Engineer: A proline marks the spot where a helix runs out into an acidic tail on our target, a gene transfer agent family protein from Stappiaceae.

The target sequence is MMRPANKTRGEVALKLGTHDLILCAEMARIEQLEEATGGMNLVALIAALQGRKMSTVKAALICLCIEGDAEKAWSAQFPGVTHVIPAAEAVLAALVPGDEPGEADAGAENG

The starting 65-residue minibinder is MEAIVQEIYAEGLRKYPHLSPEDRLFLLEALGVFAFRNRGEKDPERMREKLRRLVDRLYRRYFAQ

Predicted starting complex, target first:
Amino acid sequence: MMRPANKTRGEVALKLGTHDLILCAEMARIEQLEEATGGMNLVALIAALQGRKMSTVKAALICLCIEGDAEKAWSAQFPGVTHVIPAAEAVLAALVPGDEPGEADAGAENG
Amino acid sequence: MEAIVQEIYAEGLRKYPHLSPEDRLFLLEALGVFAFRNRGEKDPERMREKLRRLVDRLYRRYFAQ
């Protein structure tokens, strides 16, 4: 049972192996992520995610996940999913959304 | 790429001059992440437009009350 990510609302789809997740950088979840990382602010979080810091990527995946089970996906797929690049990219895309004015959603996004 | 990011960052700071220093730093970092992710965009005018739209989206999502 797959649910499409709502890009207009800033949701990002991520597949880790066979696990489907949806991430969203809601403010309350960002606050939880700051606590989970020992007080890293958004600037530090972005830098750590760009550097693929595994503990930060894991915390971000868990905190920002609104659909699917990020803990199970990370744990069950850990040897194969420690390729942190796709997870970090999805988390970064949730924090800094892409701009696709004519391709992704059929929104009223006119440039 | 970095020159366009700096231009749009400066524009964003003029548009939203009351941003805190921390919010300004986040804005700059976010513009850089976006620009790198979209580095395949060959038209500098299109890149500028995308970055300007991002500034407004980030402002509304993170900085507006």
């Amino acid at each position: 049972m797959m649910r499409p990510a709502n890009k207009t609302r800033g949701e990002v789809a991520l597949k880790l192996g066979t696990h489907d997740l949806i991430l969203c950088a809601e403010m309350a979840r960002i606050e939880q992520l700051e606590e989970a990382t020992g007080g890293m602010n958004l600037v530090a979080l972005i830098a750590a995610l760009q550097g693929r810091k595994m503990s930060t990527v894991k915390a971000a995946l868990i905190c920002l996940c609104i659909e699917g089970d990020a803990e199970k996906a990370w744990s069950a797929q850990f040897p194969g999913v420690t390729h942190v690049i796709p997870a970090a990219e999805a988390v970064l895309a949730a924090l800094v959304p892409g701009d696709e004015p004519g391709e992704a959603d059929a929104g009223a996004e006119n440039g | 790429m970095e020159a366009i990011v700096q231009e749009i960052y400066a524009e964003g700071l003029r548009k939203y001059p009351h941003l805190s220093p921390e919010d300004r730093l986040f804005l700059l970092e976010a513009l850089g992440v976006f620009a790198f992710r979209n580095r395949g965009e060959k038209d500098p005018e299109r890149m500028r437009e995308k970055l300007r739209r991002l500034v407004d989206r980030l402002y509304r999502r993170y900085f507006a009350q």

Analyst: The structures here are models, so every effect on binding is a prediction, not a measurement.

Engineer: The starting binder has no reliable pose, so its contacts are unknown. Is F26Y/R37K, in its second helix, expected to keep, gain or lose binding?

Analyst: Likely to lose binding. It has no dependable placement either, so contacts offer no explanation.

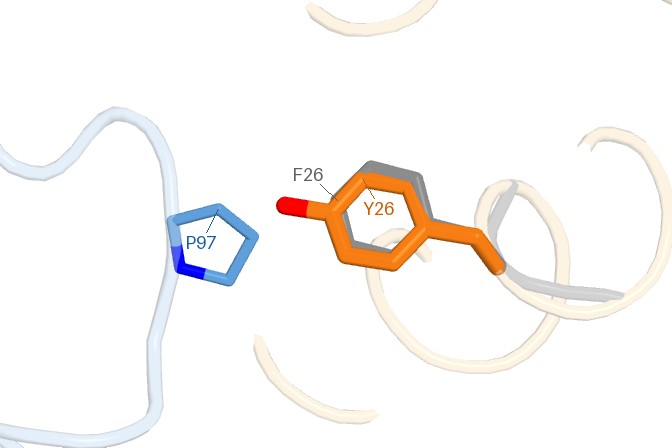
F26Y near target P97, with the old binder laid onto the new pose; the old side chain is gray, the new one orange and the target blue. The close-ups each come from a single predicted structure, whose polar contacts are dashed; the text counts only contacts that most of the models share.

Engineer: Would I regret ordering E29A/R37Y/L54R, again at positions with unknown contacts?

Analyst: Probably; predicted binding gets worse. The pose remains unresolved, and the starting design stays the parent sequence.

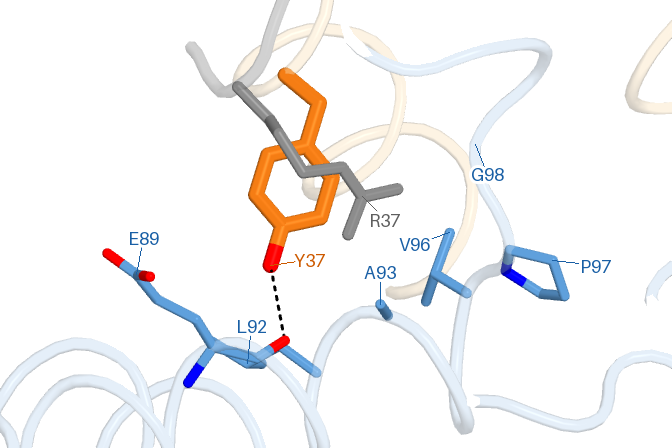
R37Y with target L92, A93 and V96.

Engineer: Would M1S/L25E bind better or worse? Neither old residue has a known partner.

Analyst: Better, by prediction, so it becomes the parent sequence. A pose emerges in which binder E25 grazes target V43 and S1 makes no lasting contact. So little contact does not explain the gain.

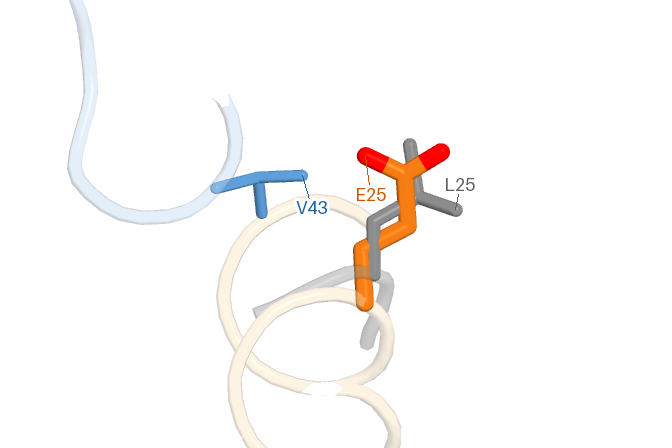
L25E beside target V43.

Engineer: In the third helix, binder L58 brushes target L95 and P97, R60 has no steady partner, and R61 hydrogen-bonds to the target's A94 backbone. Should I worry that L58M/R60K/R61K wrecks binding?

Analyst: No, it should enhance it greatly, and all three carry forward. Binder K61 lies against target A25 and bonds to its backbone, M58 skims target L95, V96 and P97, and K60 stays free. Binder R57 trades packing against target P97 for a bond to its backbone and contact with G98, while binder K50 leaves target D99. The new backbone bonds may seat the helix better, though no substitution is isolated.

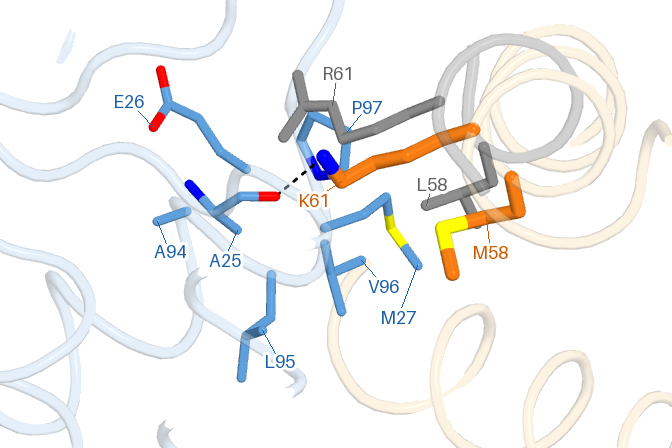
R61K and L58M with target A25, A94, L95 and P97.

Engineer: Binder A30 rests on target V96, and V33 on target Q50, L92 and V96. Imagine a version differing only by A30S/V33I. How would its affinity compare?

Analyst: Lower predicted affinity. Binder S30 keeps target V96, but I33 exchanges L92 and V96 for I46, and binder R57 loses target G98. This greasy patch may suit neither a hydroxyl nor extra bulk.

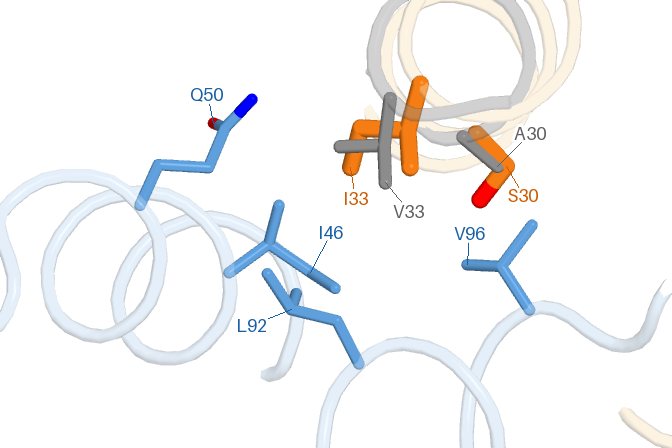
V33I and A30S with target I46, Q50, L92 and V96.

Engineer: Binder E22 hydrogen-bonds to target N41, and K61 to target A25. Claim: E22S/K61R is a better binder. Agree or disagree?

Analyst: Disagree; it is predicted to bind far worse. Binder S22 has no partner, and R61 turns to target A94 and P97. Binder R57 also loses its bond to target P97, so several polar anchors disappear together, which may explain the drop.

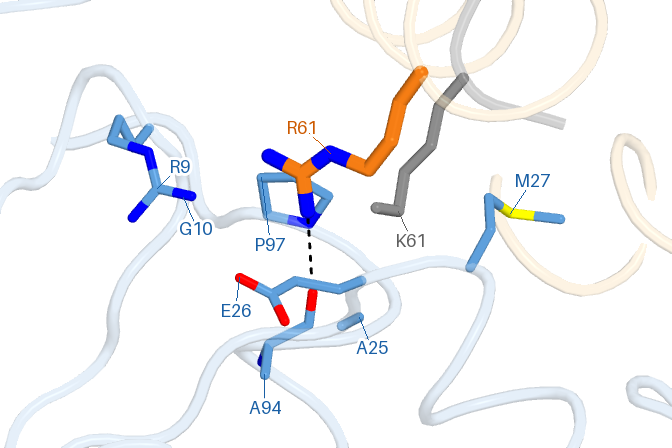
K61R with target A25, A94 and P97.

Engineer: Binder E25 leans on target V43, R37 touches target A93 and bonds to the V96 backbone, and K61 holds target A25. Is E25L/R37W/K61N expected to keep, gain or lose binding?

Analyst: Likely to lose a great deal, and the pose becomes uncertain. Rigid tryptophan and short asparagine may be unable to reproduce the backbone bonds of long, flexible side chains.

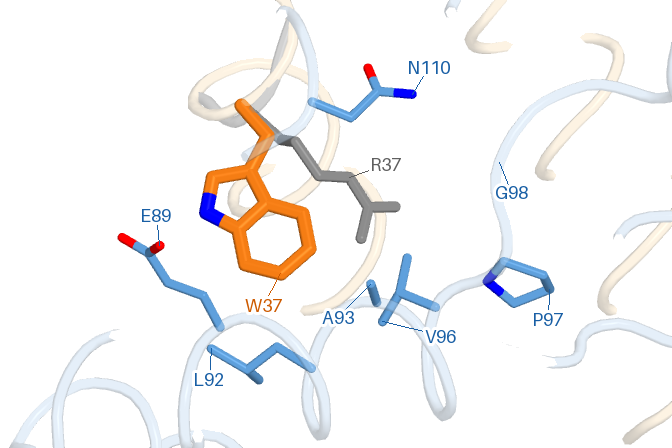
R37W near target A93 and V96, with the variant laid onto the earlier design's pose.

Engineer: Is E25R/R37K/L54M an order I'd regret? Binder E25 and R37 have those same partners, and L54 sits against target V96.

Analyst: Probably; predicted binding is much worse, with no trustworthy pose. Lysine keeps the charge at 37 but lacks arginine's spread of hydrogen-bond donors. That could matter, as could the charge reversal at 25 or the altered shape at 54.

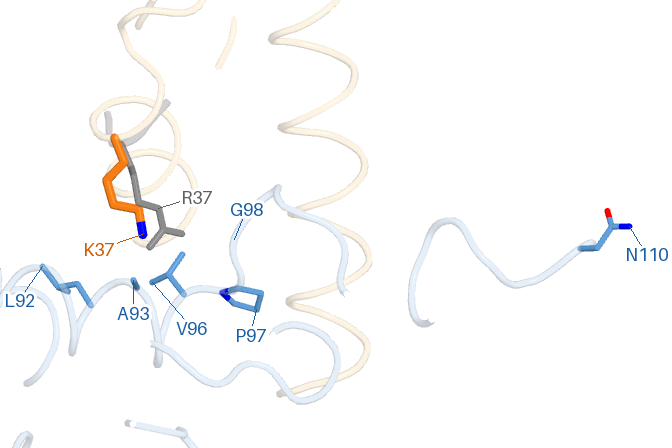
R37K with target L92, A93 and V96.

Engineer: With binder E25 on target V43 and K61 on target A25, would E25D/K61M bind better or worse?

Analyst: Far worse, the models say. The binder shifts, D25 hardly reaches target V43, and M61 settles against target P97. Binder R57 loses its P97 bond and G98 contact. Methionine cannot donate lysine's hydrogen bond, which may let the helix slip.

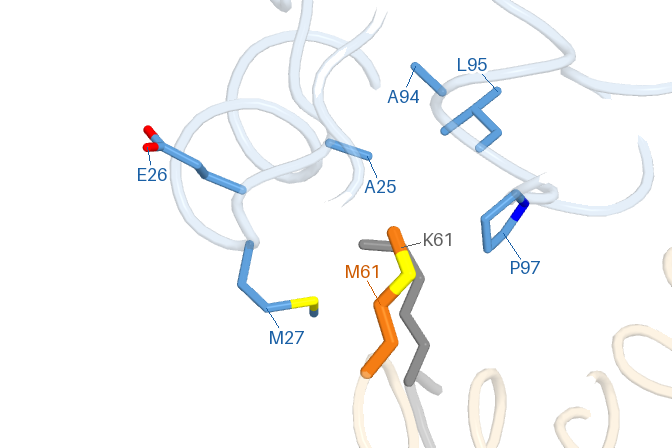
K61M with target A25 and P97.

Engineer: Binder R53 forms salt bridges with target D99 and E103. R57 bridges to D99 too, and bonds to the target backbone at P97 and G98. I'm worried about R53L/R57E. Should I be?

Analyst: Yes, binding is predicted to worsen sharply. Binder L53 has no steady contact and E57 only grazes target P97. The acidic tail loses two positive partners and faces a negative one, the likely cause.

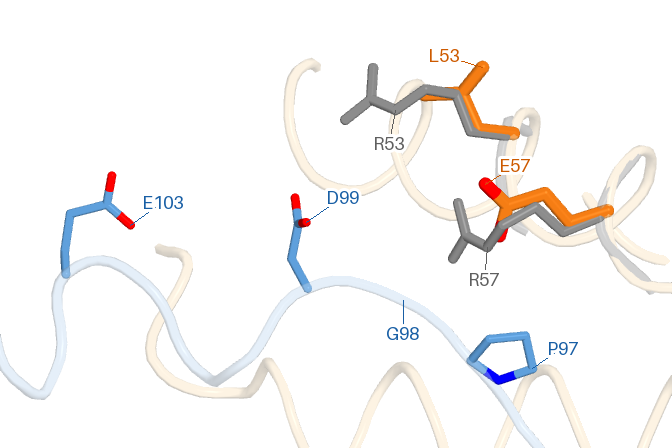
R57E and R53L with target P97, G98, D99 and E103.

Engineer: Binder F26 lies against target L42 and I46, while E29 skims target V43, I46 and Q50. How would affinity compare with F26L/E29I?

Analyst: Higher predicted affinity, making this the parent sequence. Binder L26 nestles against target L42 and V43, and I29 covers I46 and A47. Two aliphatic side chains plausibly fit this nonpolar helix face better than a ring and a carboxylate, though their shares are unknown.

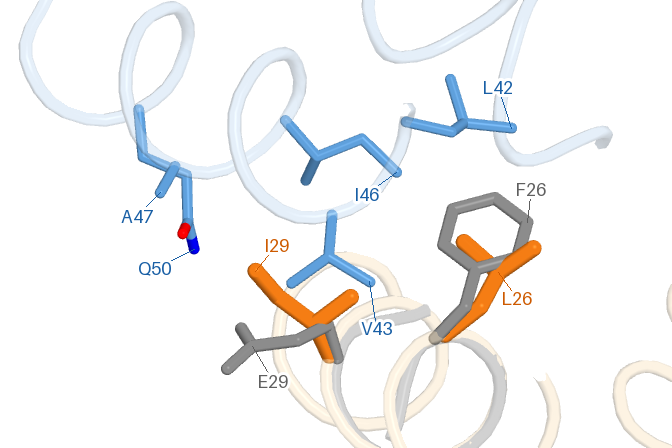
F26L and E29I with target L42, V43, I46 and A47.

Engineer: Binder A30 touches target V96, R53 pairs with target D99, and K61 now contacts target P97 as well as A25. Claim: A30L/R53K/K61R binds better. Agreed?

Analyst: No, predicted binding is far worse and the pose is unreliable. Leucine may crowd a spot where alanine fits, but the two basic swaps could also contribute.

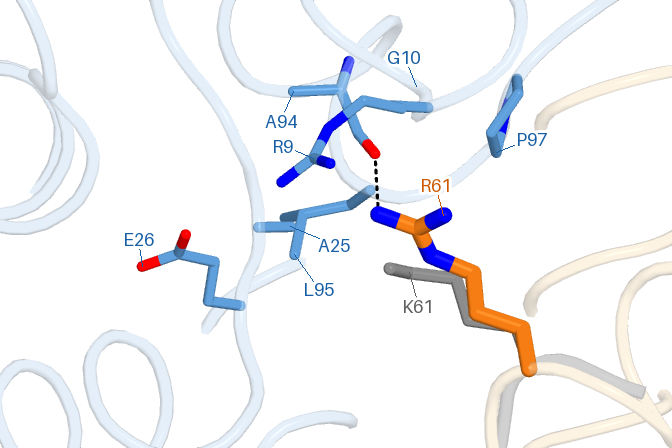
K61R with target A25, A94 and P97.

Engineer: Binder E22 now only brushes target N41 and V43, and L26 meets target L42 and V43. Should E22D/L26F keep, gain or lose binding?

Analyst: Likely to lose heavily. Binder D22 is out of reach, while F26 keeps leucine's partners and adds target I46. Yet binder I29 loses target A47, and R37 loses a bond it had to the target's L92 backbone. The ring may nudge the helix out of place.

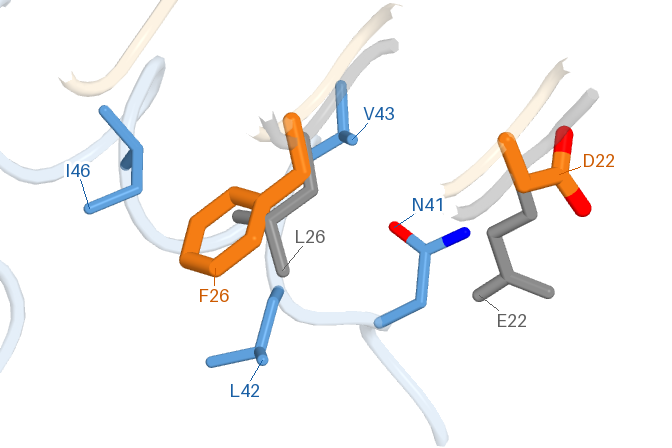
L26F and E22D with target N41, L42, V43 and I46.

Engineer: Would I regret L26F/R53Y/Y62E? Binder L26 meets target L42 and V43, and R53 pairs with target D99. Y62 lies among target M27, I30 and L42 and bonds to the L95 backbone.

Analyst: Probably; predicted binding falls steeply, leaving no credible pose. Glutamate at 62 would put a charge among nonpolar residues, and tyrosine at 53 cannot form a salt bridge. Either could be costly, as could the ring at 26.

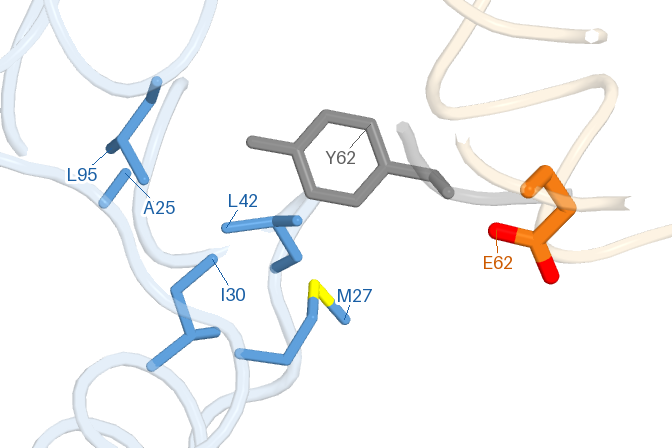
Y62E near target M27, I30, L42 and L95, with the variant laid onto the earlier design's pose.

Engineer: Binder V33 contacts target Q50, L92 and V96, and M58 skims target L95, V96 and P97. Is V33I/M58V better or worse?

Analyst: Far worse in the models. Binder I33 again loses target L92, and V58 makes no steady contact. Binder I29 lets go of target A47, and R57 loses its bond to target P97. Position 33 may be sized for valine, while 58 may need more reach.

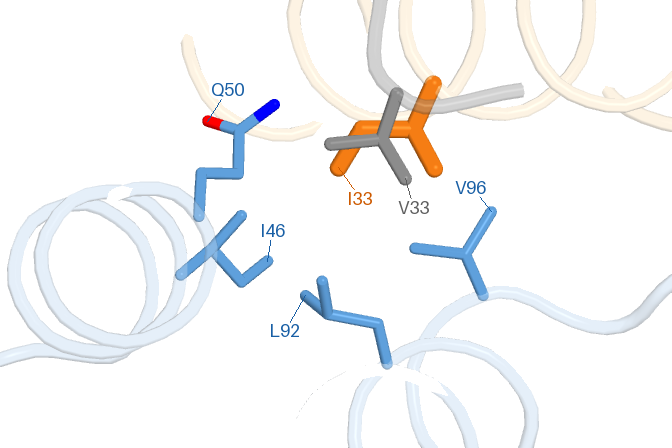
V33I with target I46, Q50, L92 and V96.

Engineer: Should M58L/K61R worry me, given binder M58's light touch on target L95 through P97 and K61's hold on target A25 and P97?

Analyst: Yes, binding is predicted to worsen. Binder L58 grazes only target P97, and R61 keeps the A25 bond but not the packing. Binder R57 loses its P97 bond and G98 contact, and R37 swaps its L92 bond for one to P97. These conservative changes seem to unsettle their neighbors.

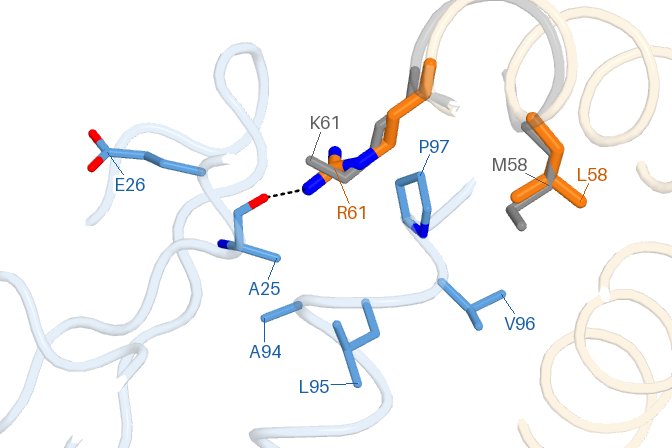
K61R and M58L with target A25, L95 and P97.

Engineer: Binder L26 rests on target L42 and V43, and F34 on target G98. How would affinity compare with L26Q/F34T?

Analyst: Much lower predicted affinity, and no settled pose. Both substitutions replace hydrophobic packing surface with polar groups, which probably weakens the second helix's grip.

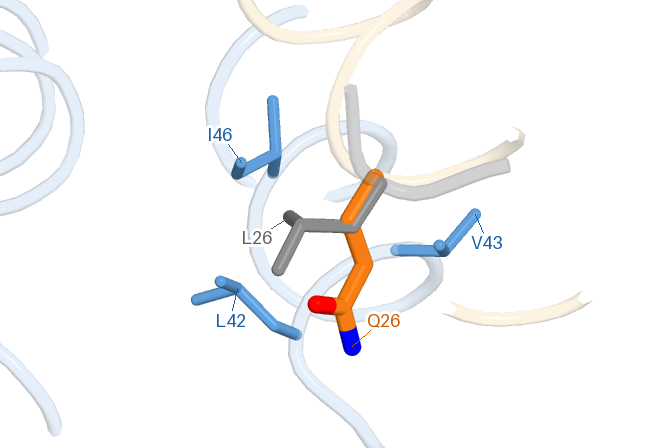
L26Q with target L42, V43 and I46.

Engineer: Binder R39, in a loop, has no steady partner, while K61 bonds to target A25 and touches P97. Claim: R39A/K61R binds better. Agree or disagree?

Analyst: Disagree; it is predicted to bind far worse. Binder A39 stays out of contact, and R61 merely brushes target residues around A25, A94 and P97, without the bond. Arginine's broad tip probably fits less well than lysine's, though an indirect effect of R39A remains possible.

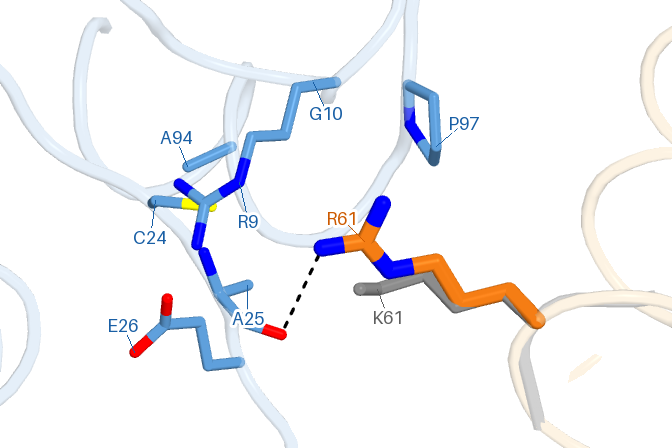
K61R with target R9, G10, A25, A94 and P97.

Engineer: Which design comes out best?

Analyst: The F26L/E29I variant, which also carries M1S/L25E and L58M/R60K/R61K. Its interface is confidently modelled, and it is predicted to bind far better than the start.

Its sequence is SEAIVQEIYAEGLRKYPHLSPEDRELLLIALGVFAFRNRGEKDPERMREKLRRLVDRMYKKYFAQ

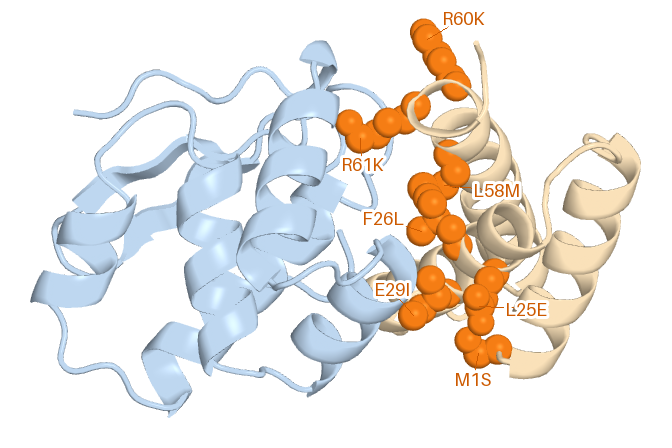
The whole final complex, with the target pale blue, the binder pale orange and side chains that differ from the start as orange spheres.

Engineer: So what does this target want from a binder?

Analyst: The predictions favor close nonpolar packing bordered by basic side chains. Binder L26 and I29 cover the target helix from L42 to A47, while compact A30 and V33, with L54, surround target V96. Binder F34 meets target G98, and Y62 fills the patch at target M27, I30 and L42 while bonding to L95.

For polar contacts, they favor binder R37 on the target backbone at L92 and V96, R53 and R57 at target D99 with R57 also bonding to P97 and G98, and K61 on the target's A25 backbone.

They disfavor extra bulk at binder positions 26, 30 and 33, polar replacements in the nonpolar patches, acid facing the acidic tail, and even conservative swaps such as K61R. Every variant changes several residues at once, so each single-position preference remains an inference.